# Editing a minibinder against an ArsR family transcriptional regulator

The target was a bacterial ArsR family transcriptional regulator.

Target sequence: MSSLSDDRLAACFKAFAHPARLAILRELADNDRRCCGDIVGMLPLAQSTVSQHLHILREAGLIRGEIDGRRSCYCLDGEAVRAFMEGSAALFALLGETEEKCATGPAPVASAGASATAGLEVAEAGR

Starting binder sequence: PTRLERKFAGLLQQFEELVAEPEPNDYAAAFVLGLRKGIYELAVRKARRTGDPRDARAAEAMRRAIIESRRQLDEIVAENARRKRARQ

Backbone model:
């Protein structure tokens, strides 16, 4: 079956592993295309820092650069995003659905303050 | 049906619902297809561990369903790309 290699999947995860790059990806998800100046204006980061992170994302293949005159503009690479979504989901299902997990140690005594949402699932917490 | 077969079937139904929409979200469909591939991998590992022909048949049925879902996803991706170009 066609899928990302583990090397490619790991490179994609590595590109995600920075708060600034997550913020950039969220901004690109709101729009088809953003130029560097637009992204800098939306984030609490210096322009040179944003440019470095855009380079990292582009080298990982998650975004494509477009030259628009003197401006560098970017969009999500749809094929790369789809491939990463499929590959990461396969890993997550494998990890989450295997029954061969280690026994759970005693529950933290001080965690009583956490509350489950009664009657409704919480996507981030309940699965 | 086994636990893995039930989970696979539920995800297949979700995939079919996604691809039946007028303008399907091919990213969501790709994610659900991915989840099914993870279940399939567990089914393959189970078949190797047990040696039970029933487990092997279950894994093979999942494999065939994934191949068909890949074909459907590719068609949707191509159609979505055509629609996007026509709007430009």
């Amino acid at each position: 079956m066609s899928s990302l290699s583990d090397d490619r999947l790991a490179a994609c995860f590595k590109a995600f592993a920075h708060p600034a790059r997550l913020a950039i990806l969220r901004e690109l998800a709101d729009n088809d295309r953003r130029c560097c100046g637009d992204i800098v204006g939306m984030l609490p980061l210096a322009q040179s820092t944003v440019s470095q992170h855009l380079h990292i994302l582009r080298e990982a293949g998650l975004i494509r650069g477009e030259i628009d005159g003197r401006r560098s503009c970017y969009c999500l690479d749809g094929e790369a995003v789809r491939a990463f979504m499929e590959g990461s989901a396969a890993l997550f299902a494998l990890l989450g659905e295997t029954e061969e997990k280690c026994a759970t140690g005693p529950a933290p005594v001080a965690s009583a303050g956490a509350s489950a949402t009664a009657g409704l699932e919480v996507a981030e917490a309940g699965r | 049906p086994t636990r893995l077969e039930r989970k696979f079937a539920g995800l297949l139904q979700q995939f079919e619902e996604l691809v039946a929409e007028p303008e399907p979200n091919d990213y969501a469909a790709a994610f659900v297809l991915g989840l099914r591939k993870g279940i399939y991998e567990l089914a393959v590992r189970k078949a190797r561990r047990t040696g039970d022909p029933r487990d092997a048949r279950a894994a093979e049925a999942m494999r065939r369903a994934i191949i068909e879902s890949r074909r459907q996803l590719d068609e949707i991706v191509a159609e979505n790309a055509r629609r996007k170009r026509a709007r430009q």

All structures and changes in binding described here were computed, not measured.

## Step 1: A29V

The first edit, A29V, enlarged a residue in binder helix 2 that had no lasting contact with the target. The predicted grip of the variant tightened, and it became the parent sequence, the best design so far and the base for further edits.

V29 made no stable contact either, but binder L33 now packed against target E86, and binder L35 against target A93. Valine may have helped indirectly by adjusting how the helix sat.

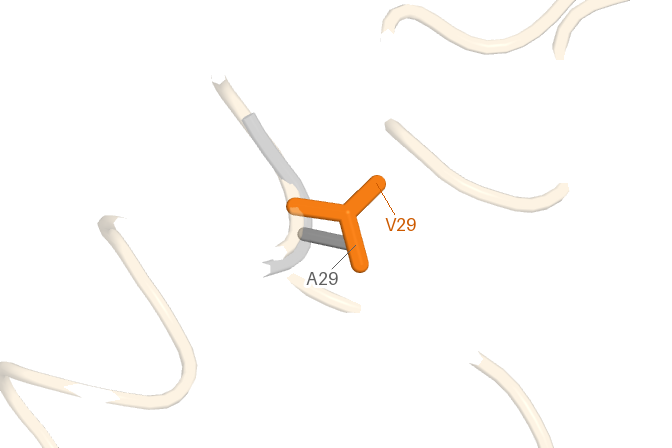
The A29V site, with the old side chain gray and the new one orange; target residues, blue in other close-ups, are too distant to appear. In every panel, a dashed line is a polar contact in that particular model; some don't hold up in repeat predictions, and the text doesn't count them.

## Step 2: D26P and L33F

D26P and L33F changed helix 2, where binder D26 formed a salt bridge with target R82 and binder L33 lay against target E86. Relative to the parent sequence, the pair made a far poorer predicted binder and was dropped.

No reliable bound structure emerged. Proline removed a negative charge and phenylalanine added bulk, and either could have been responsible.

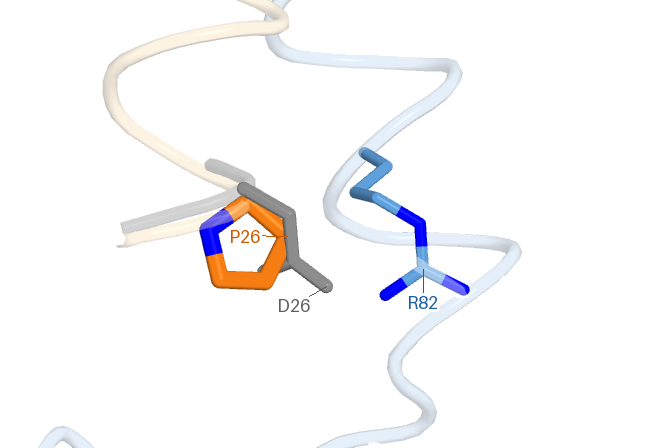
D26P near target R82, with the variant overlaid on the parent's pose.

## Step 3: Y40V and I66W

Y40V in helix 2 and I66W in helix 3 replaced two binder residues that touched target M1. The prediction was that this variant might well bind far less tightly than the parent sequence, which was kept.

Its position on the target was uncertain. Shrinking one side chain while enlarging the other may have upset local packing.

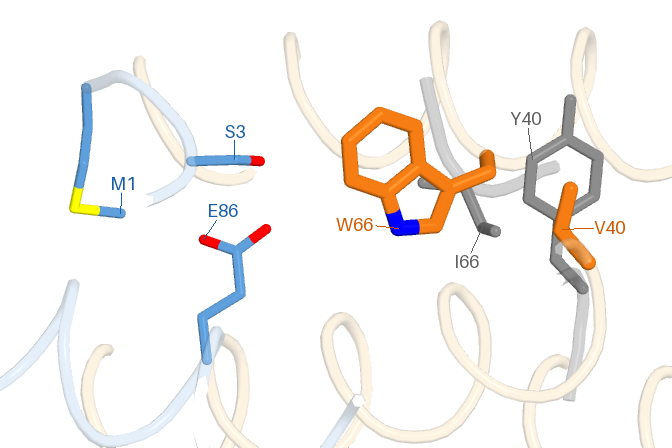
I66W and Y40V with target M1, S3 and E86.

## Step 4: D26Y

D26Y put an aromatic ring in place of the binder aspartate paired with target R82. When assessed, the variant underperformed the parent sequence by a wide predicted margin and was set aside.

The complex could not be modelled confidently. Tyrosine can stack against arginine but cannot form a salt bridge, so the missing charge was a plausible cause, as was the extra bulk.

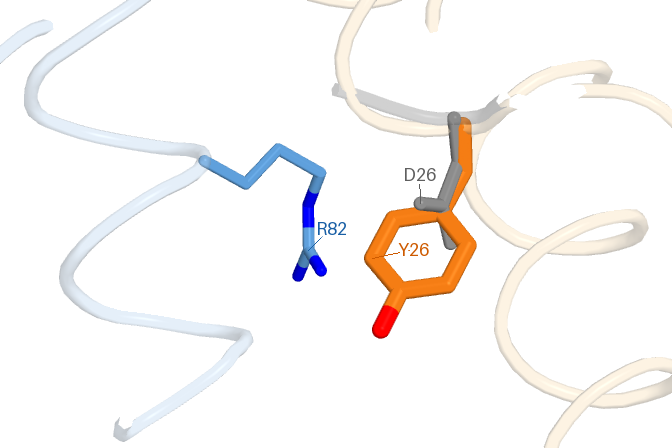
D26Y beside target R82.

## Step 5: D26A

D26A trimmed the same partner of target R82 to a methyl group. The predicted outcome was a large loss of binding, and the parent sequence stood.

Again, no dependable arrangement was found. Since both a small and a large neutral residue had fared badly, the lost charge seemed a likelier explanation than size.

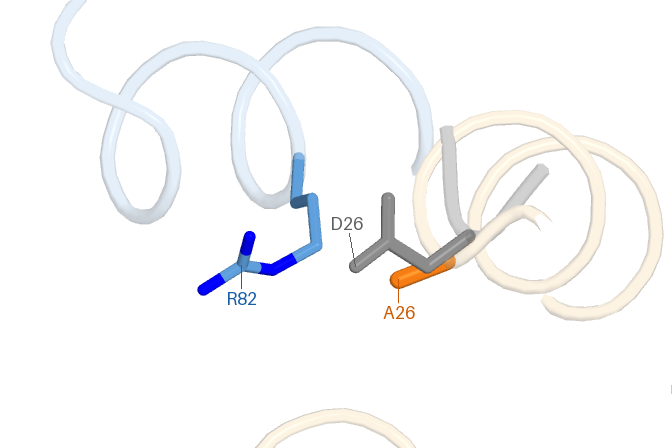
D26A beside target R82.

## Step 6: G34A and K37D

G34A and K37D both lay in helix 2. Binder G34 grazed target E86, A89 and A90. Binder K37 touched target M1, hydrogen-bonded to target S3 and formed a salt bridge with target E86. The computed consequence was greatly weakened binding, and neither edit was kept.

The variant had no convincing placement. Aspartate may have repelled target E86, or alanine may have crowded a close approach between helices.

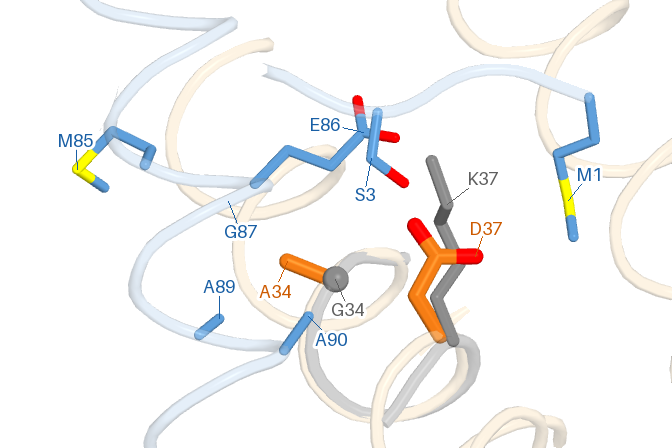
K37D and G34A overlaid on the parent's pose, near target residues including M1, S3, E86, A89 and A90.

## Step 7: A30R and I39L

A30R and I39L altered two residues of binder helix 2 that rested on target R82 and E97, respectively. The modelled grip loosened sharply, and the pair was discarded.

No trustworthy contacts could be read. A long, positive side chain beside target R82 seemed the likelier problem, although the milder I39L was never tested separately.

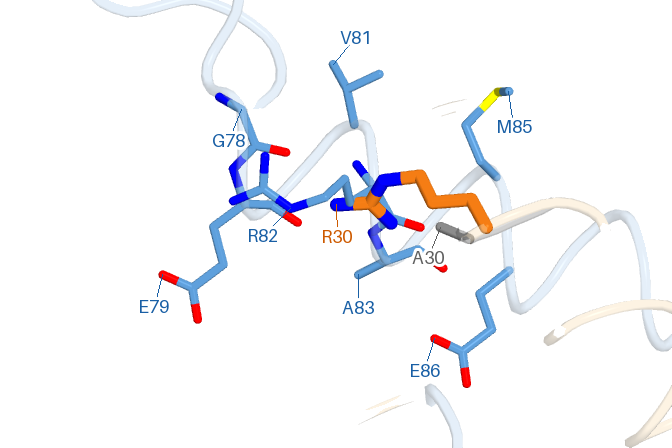
A30R superimposed on the parent's pose, among target residues including V81, R82, M85 and E86.

## Step 8: K7R and E16N

K7R and E16N changed helix 1. Binder K7 formed a salt bridge with target E97, whereas binder E16 had no persistent partner on the target. Relative to the parent sequence, the edits made a better predicted binder, and both were carried forward.

R7 kept the packing and salt bridge, N16 made no stable contact, and binder I39 lost touch with target E97. Arginine's broad charged group may have suited the glutamate better, but an indirect effect of E16N was also possible.

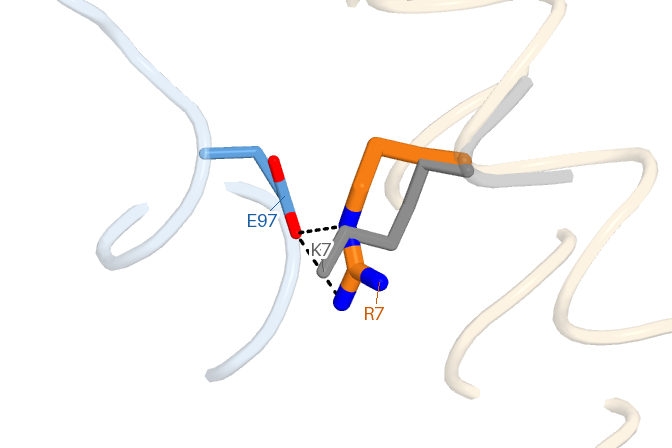
K7R beside target E97.

## Step 9: R3F and A30M

R3F replaced an arginine in binder helix 1 that formed salt bridges with target E97 and E99 and hydrogen-bonded to the E97 backbone. A30M lengthened the binder residue lying on target R82. The variant was expected to bind far less tightly than the parent sequence and was not retained.

Its bound structure was unresolved. Phenylalanine could not supply arginine's polar contacts, and methionine may have been too large for its site.

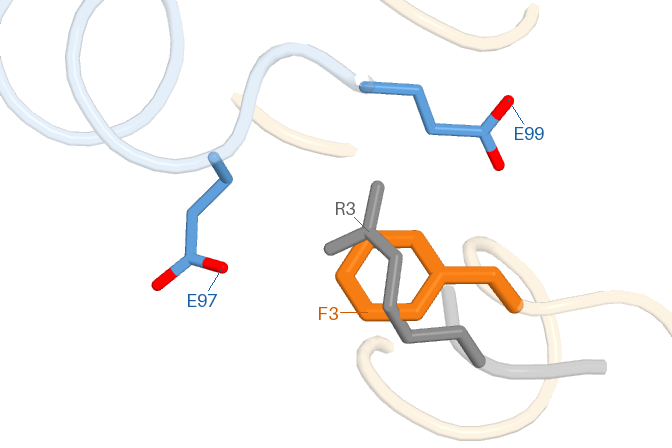
R3F with target E97 and E99.

## Step 10: Y27F

Y27F removed the hydroxyl from a ring in binder helix 2 that nestled against target G78, V81, R82 and M85. On computational assessment, the variant performed about like the parent sequence, so Y27 stayed.

F27 touched the same target residues, suggesting that the ring did the useful work and the hydroxyl added little.

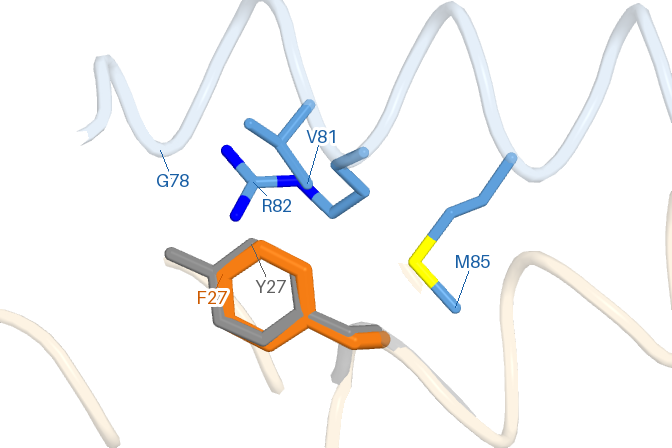
Y27F with target G78, V81, R82 and M85.

## Step 11: D26E and Y40I

D26E lengthened the binder's acidic partner for target R82, while Y40I replaced the ring touching target M1. The predicted outcome was a gain in binding, and the variant became the parent sequence.

E26 preserved the salt bridge, while I40 had no lasting target contact. Binder K37 hydrogen-bonded to target S3 again, binder I39 returned to target E97, and binder L42 left target T98. Glutamate's longer reach may have improved the charge pairing, though neither edit was isolated.

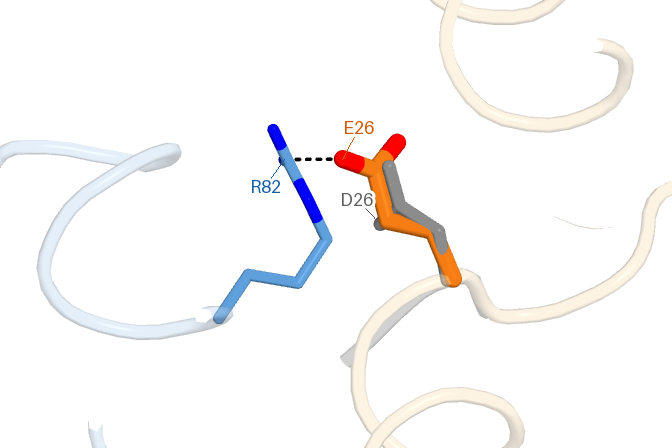
D26E beside target R82.

## Step 12: L42F and L73Q

L42F enlarged a leucine in binder helix 2 that packed against target L94 and E97. L73Q changed one in helix 3 that only brushed target R82 and E86. The consequence was much weaker predicted binding, and both edits were dropped.

F42 kept the same partners, and Q73 had no stable ones. Binder L4 reached target E97, but binder R3 lost its hydrogen bond to that residue and its packing against target E99, and binder F31 left target M85. These scattered changes suggested that the binder had shifted, through added bulk, poorer internal packing or both.

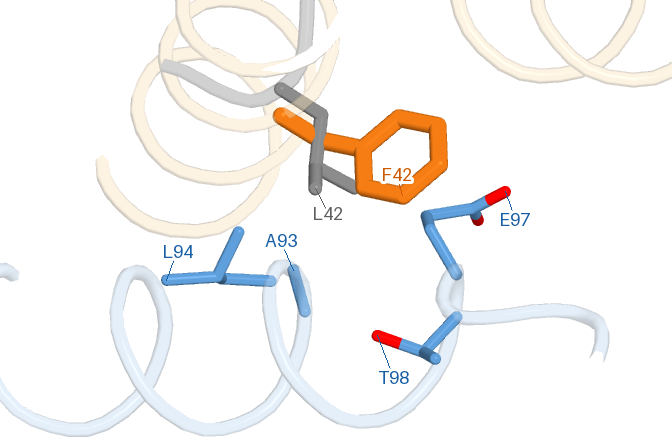
L42F with target A93, L94, E97 and T98.

## Step 13: E26D and L33R

E26D restored the shorter acid opposite target R82, and L33R replaced a binder leucine that by now only skimmed target E86. The predicted grip loosened greatly, leaving the parent sequence in place.

D26 kept its salt bridge, and R33 formed one with target E86. Binder L42 also regained target T98. However, binder R70 lost its own bridge to target E86, and a backbone hydrogen bond between binder G34 and target A90 disappeared. The new arginine may have displaced better interactions, and the reversion may have added to the cost.

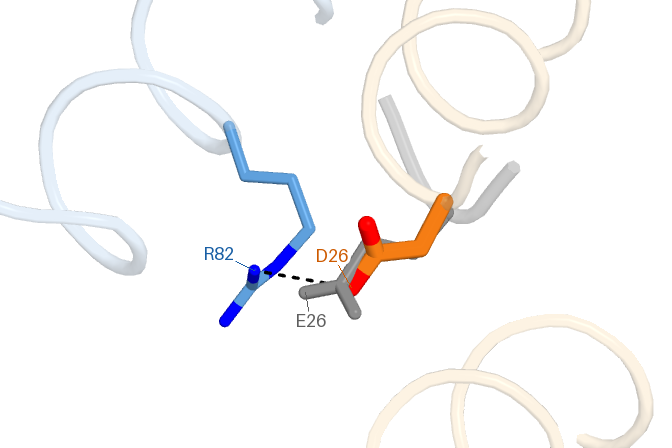
E26D beside target R82.

## Step 14: G34Y and L73S

G34Y added a ring where the binder backbone hydrogen-bonded to that of target A90. L73S shrank the binder leucine lightly touching target R82 and E86. Relative to the parent sequence, this made a far poorer modelled binder, which was rejected.

No clear binding mode was found. Glycine lets backbones approach closely, so tyrosine probably did not fit, though serine could also have weakened the binder's own packing.

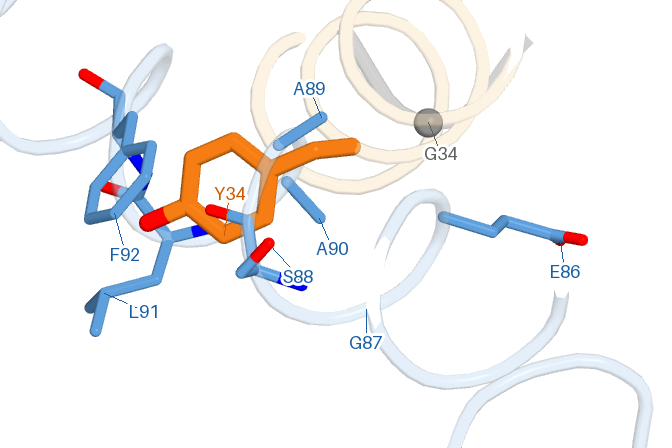
G34Y overlaid on the parent's pose, beside target residues E86 through F92.

## Step 15: L35P and E41M

L35P and E41M changed helix 2, where binder L35 covered target A89 and A93 and binder E41 leaned on target L94. By the prediction, this variant might well bind far less tightly than the parent sequence, and it was abandoned.

It could not be placed reliably. Proline lacks the backbone hydrogen that a helix needs and may have distorted helix 2. The effect of E41M alone remained unknown.

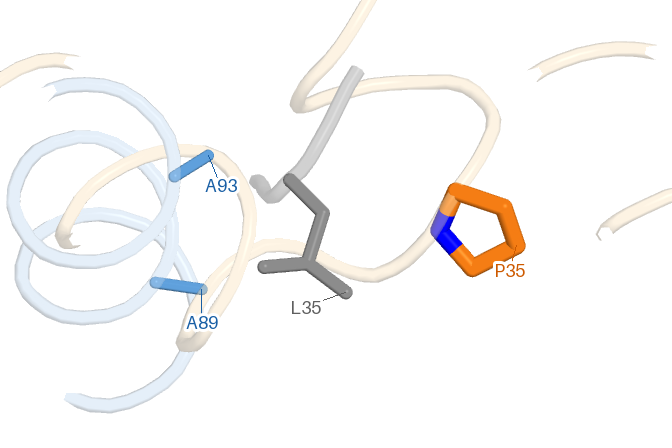
L35P superimposed on the parent's pose, with target A89 and A93.

## Step 16: A30Y and R70Q

A30Y enlarged the binder alanine facing target R82. R70Q neutralized an arginine in binder helix 3 that touched target S2 and paired with target E86. When assessed, the variant fell far short of the parent sequence in predicted binding and was not kept.

Its contacts were too uncertain to interpret. Crowding by tyrosine and loss of the salt bridge were both reasonable explanations.

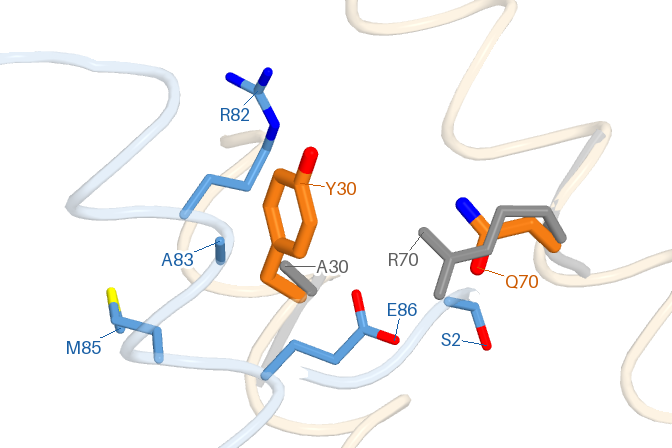
A30Y and R70Q overlaid on the parent's pose, with target S2, R82, A83, M85 and E86.

## Step 17: V77D

V77D put an acid in place of a valine in binder helix 3 that packed against target R82. The computed outcome was a large loss of binding, so V77 stayed.

D77 kept the packing and added a salt bridge to target R82, and binder L42 regained target T98. These contacts did not explain the loss. Perhaps partly burying a charge was costly, especially when binder E26 already paired with that arginine.

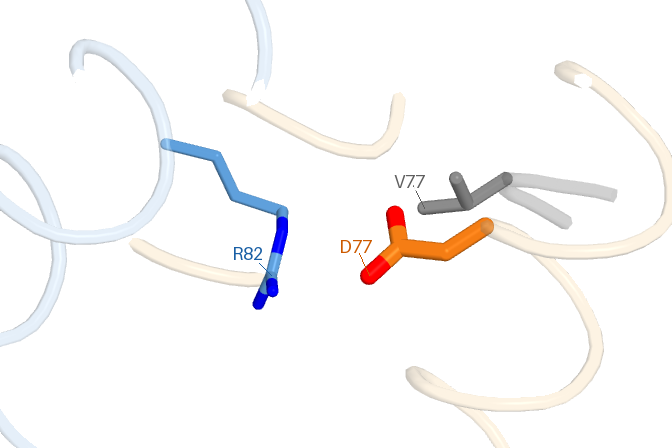
V77D beside target R82.

## Step 18: R7K and Y27F

R7K restored lysine at the binder's salt bridge with target E97, and Y27F again altered its ring against target G78, V81, R82 and M85. The predicted consequence was weakened binding, and the parent sequence was retained.

Both positions kept their contacts and binder L42 picked up target T98, so no cause was evident. Because Y27F had been about neutral earlier, a preference for arginine at binder position 7 seemed plausible, although that test had used a different parent sequence.

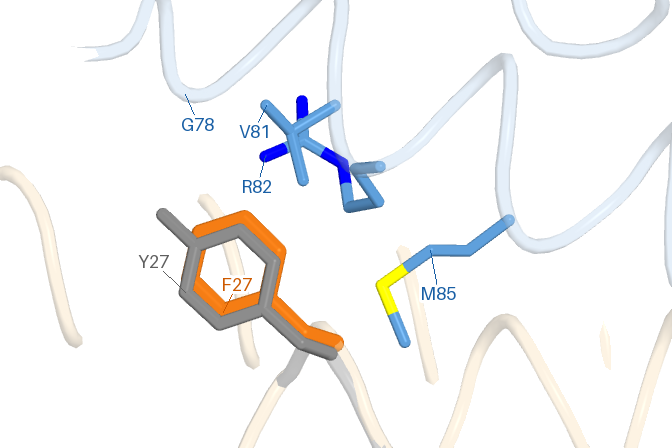
Y27F among target G78, V81, R82 and M85.

## Step 19: A30E and G34Y

A30E and G34Y enlarged two small residues of binder helix 2, one resting on target R82 and the other hydrogen-bonded through its backbone to target A90. The modelled grip loosened drastically, and neither edit was adopted.

No credible bound structure emerged. Any attraction between glutamate and target R82 was probably outweighed by crowding at one or both sites.

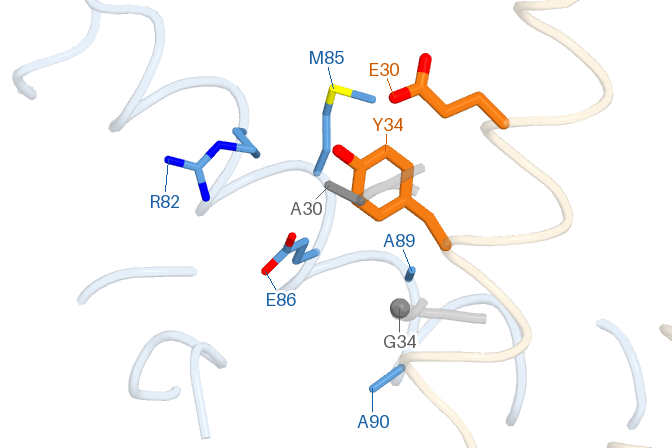
G34Y and A30E with target R82, M85, E86, A89 and A90.

## The best design and what the target favored

The best design came from step 11 and carried K7R, E16N, D26E, A29V and Y40I. It was predicted to bind far better than the starting design, with a confidently modelled interface.

Final binder sequence: PTRLERRFAGLLQQFNELVAEPEPNEYAVAFVLGLRKGIIELAVRKARRTGDPRDARAAEAMRRAIIESRRQLDEIVAENARRKRARQ

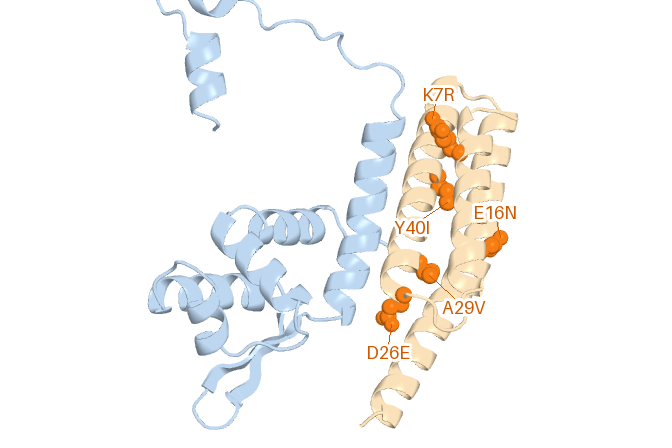
The final complex, with the target pale blue, the binder pale orange and side chains that differ from the start as orange spheres.

The predictions favored complementary charges along the interface. The clearest case was an acid at binder position 26, facing target R82, with glutamate in the best design. Binder K37 and R70 paired with target E86, binder R3 with target E97 and E99, and binder R7 with target E97.

Among these charges, the favored design used nonpolar packing. An aromatic ring at binder position 27, either tyrosine or phenylalanine, covered target G78, V81, R82 and M85. Binder F31, L35 and L42 followed target M85, A89, A93 and L94, and valine suited binder position 77 far better than aspartate.

The predictions also appeared to favor keeping binder A30 and G34 small and helix 2 free of proline, although those lessons came only from paired edits. They argued against neutralizing binder position 26, and against adding a charge simply because an opposite one lay nearby: both variants that introduced a new salt bridge were predicted to bind far worse.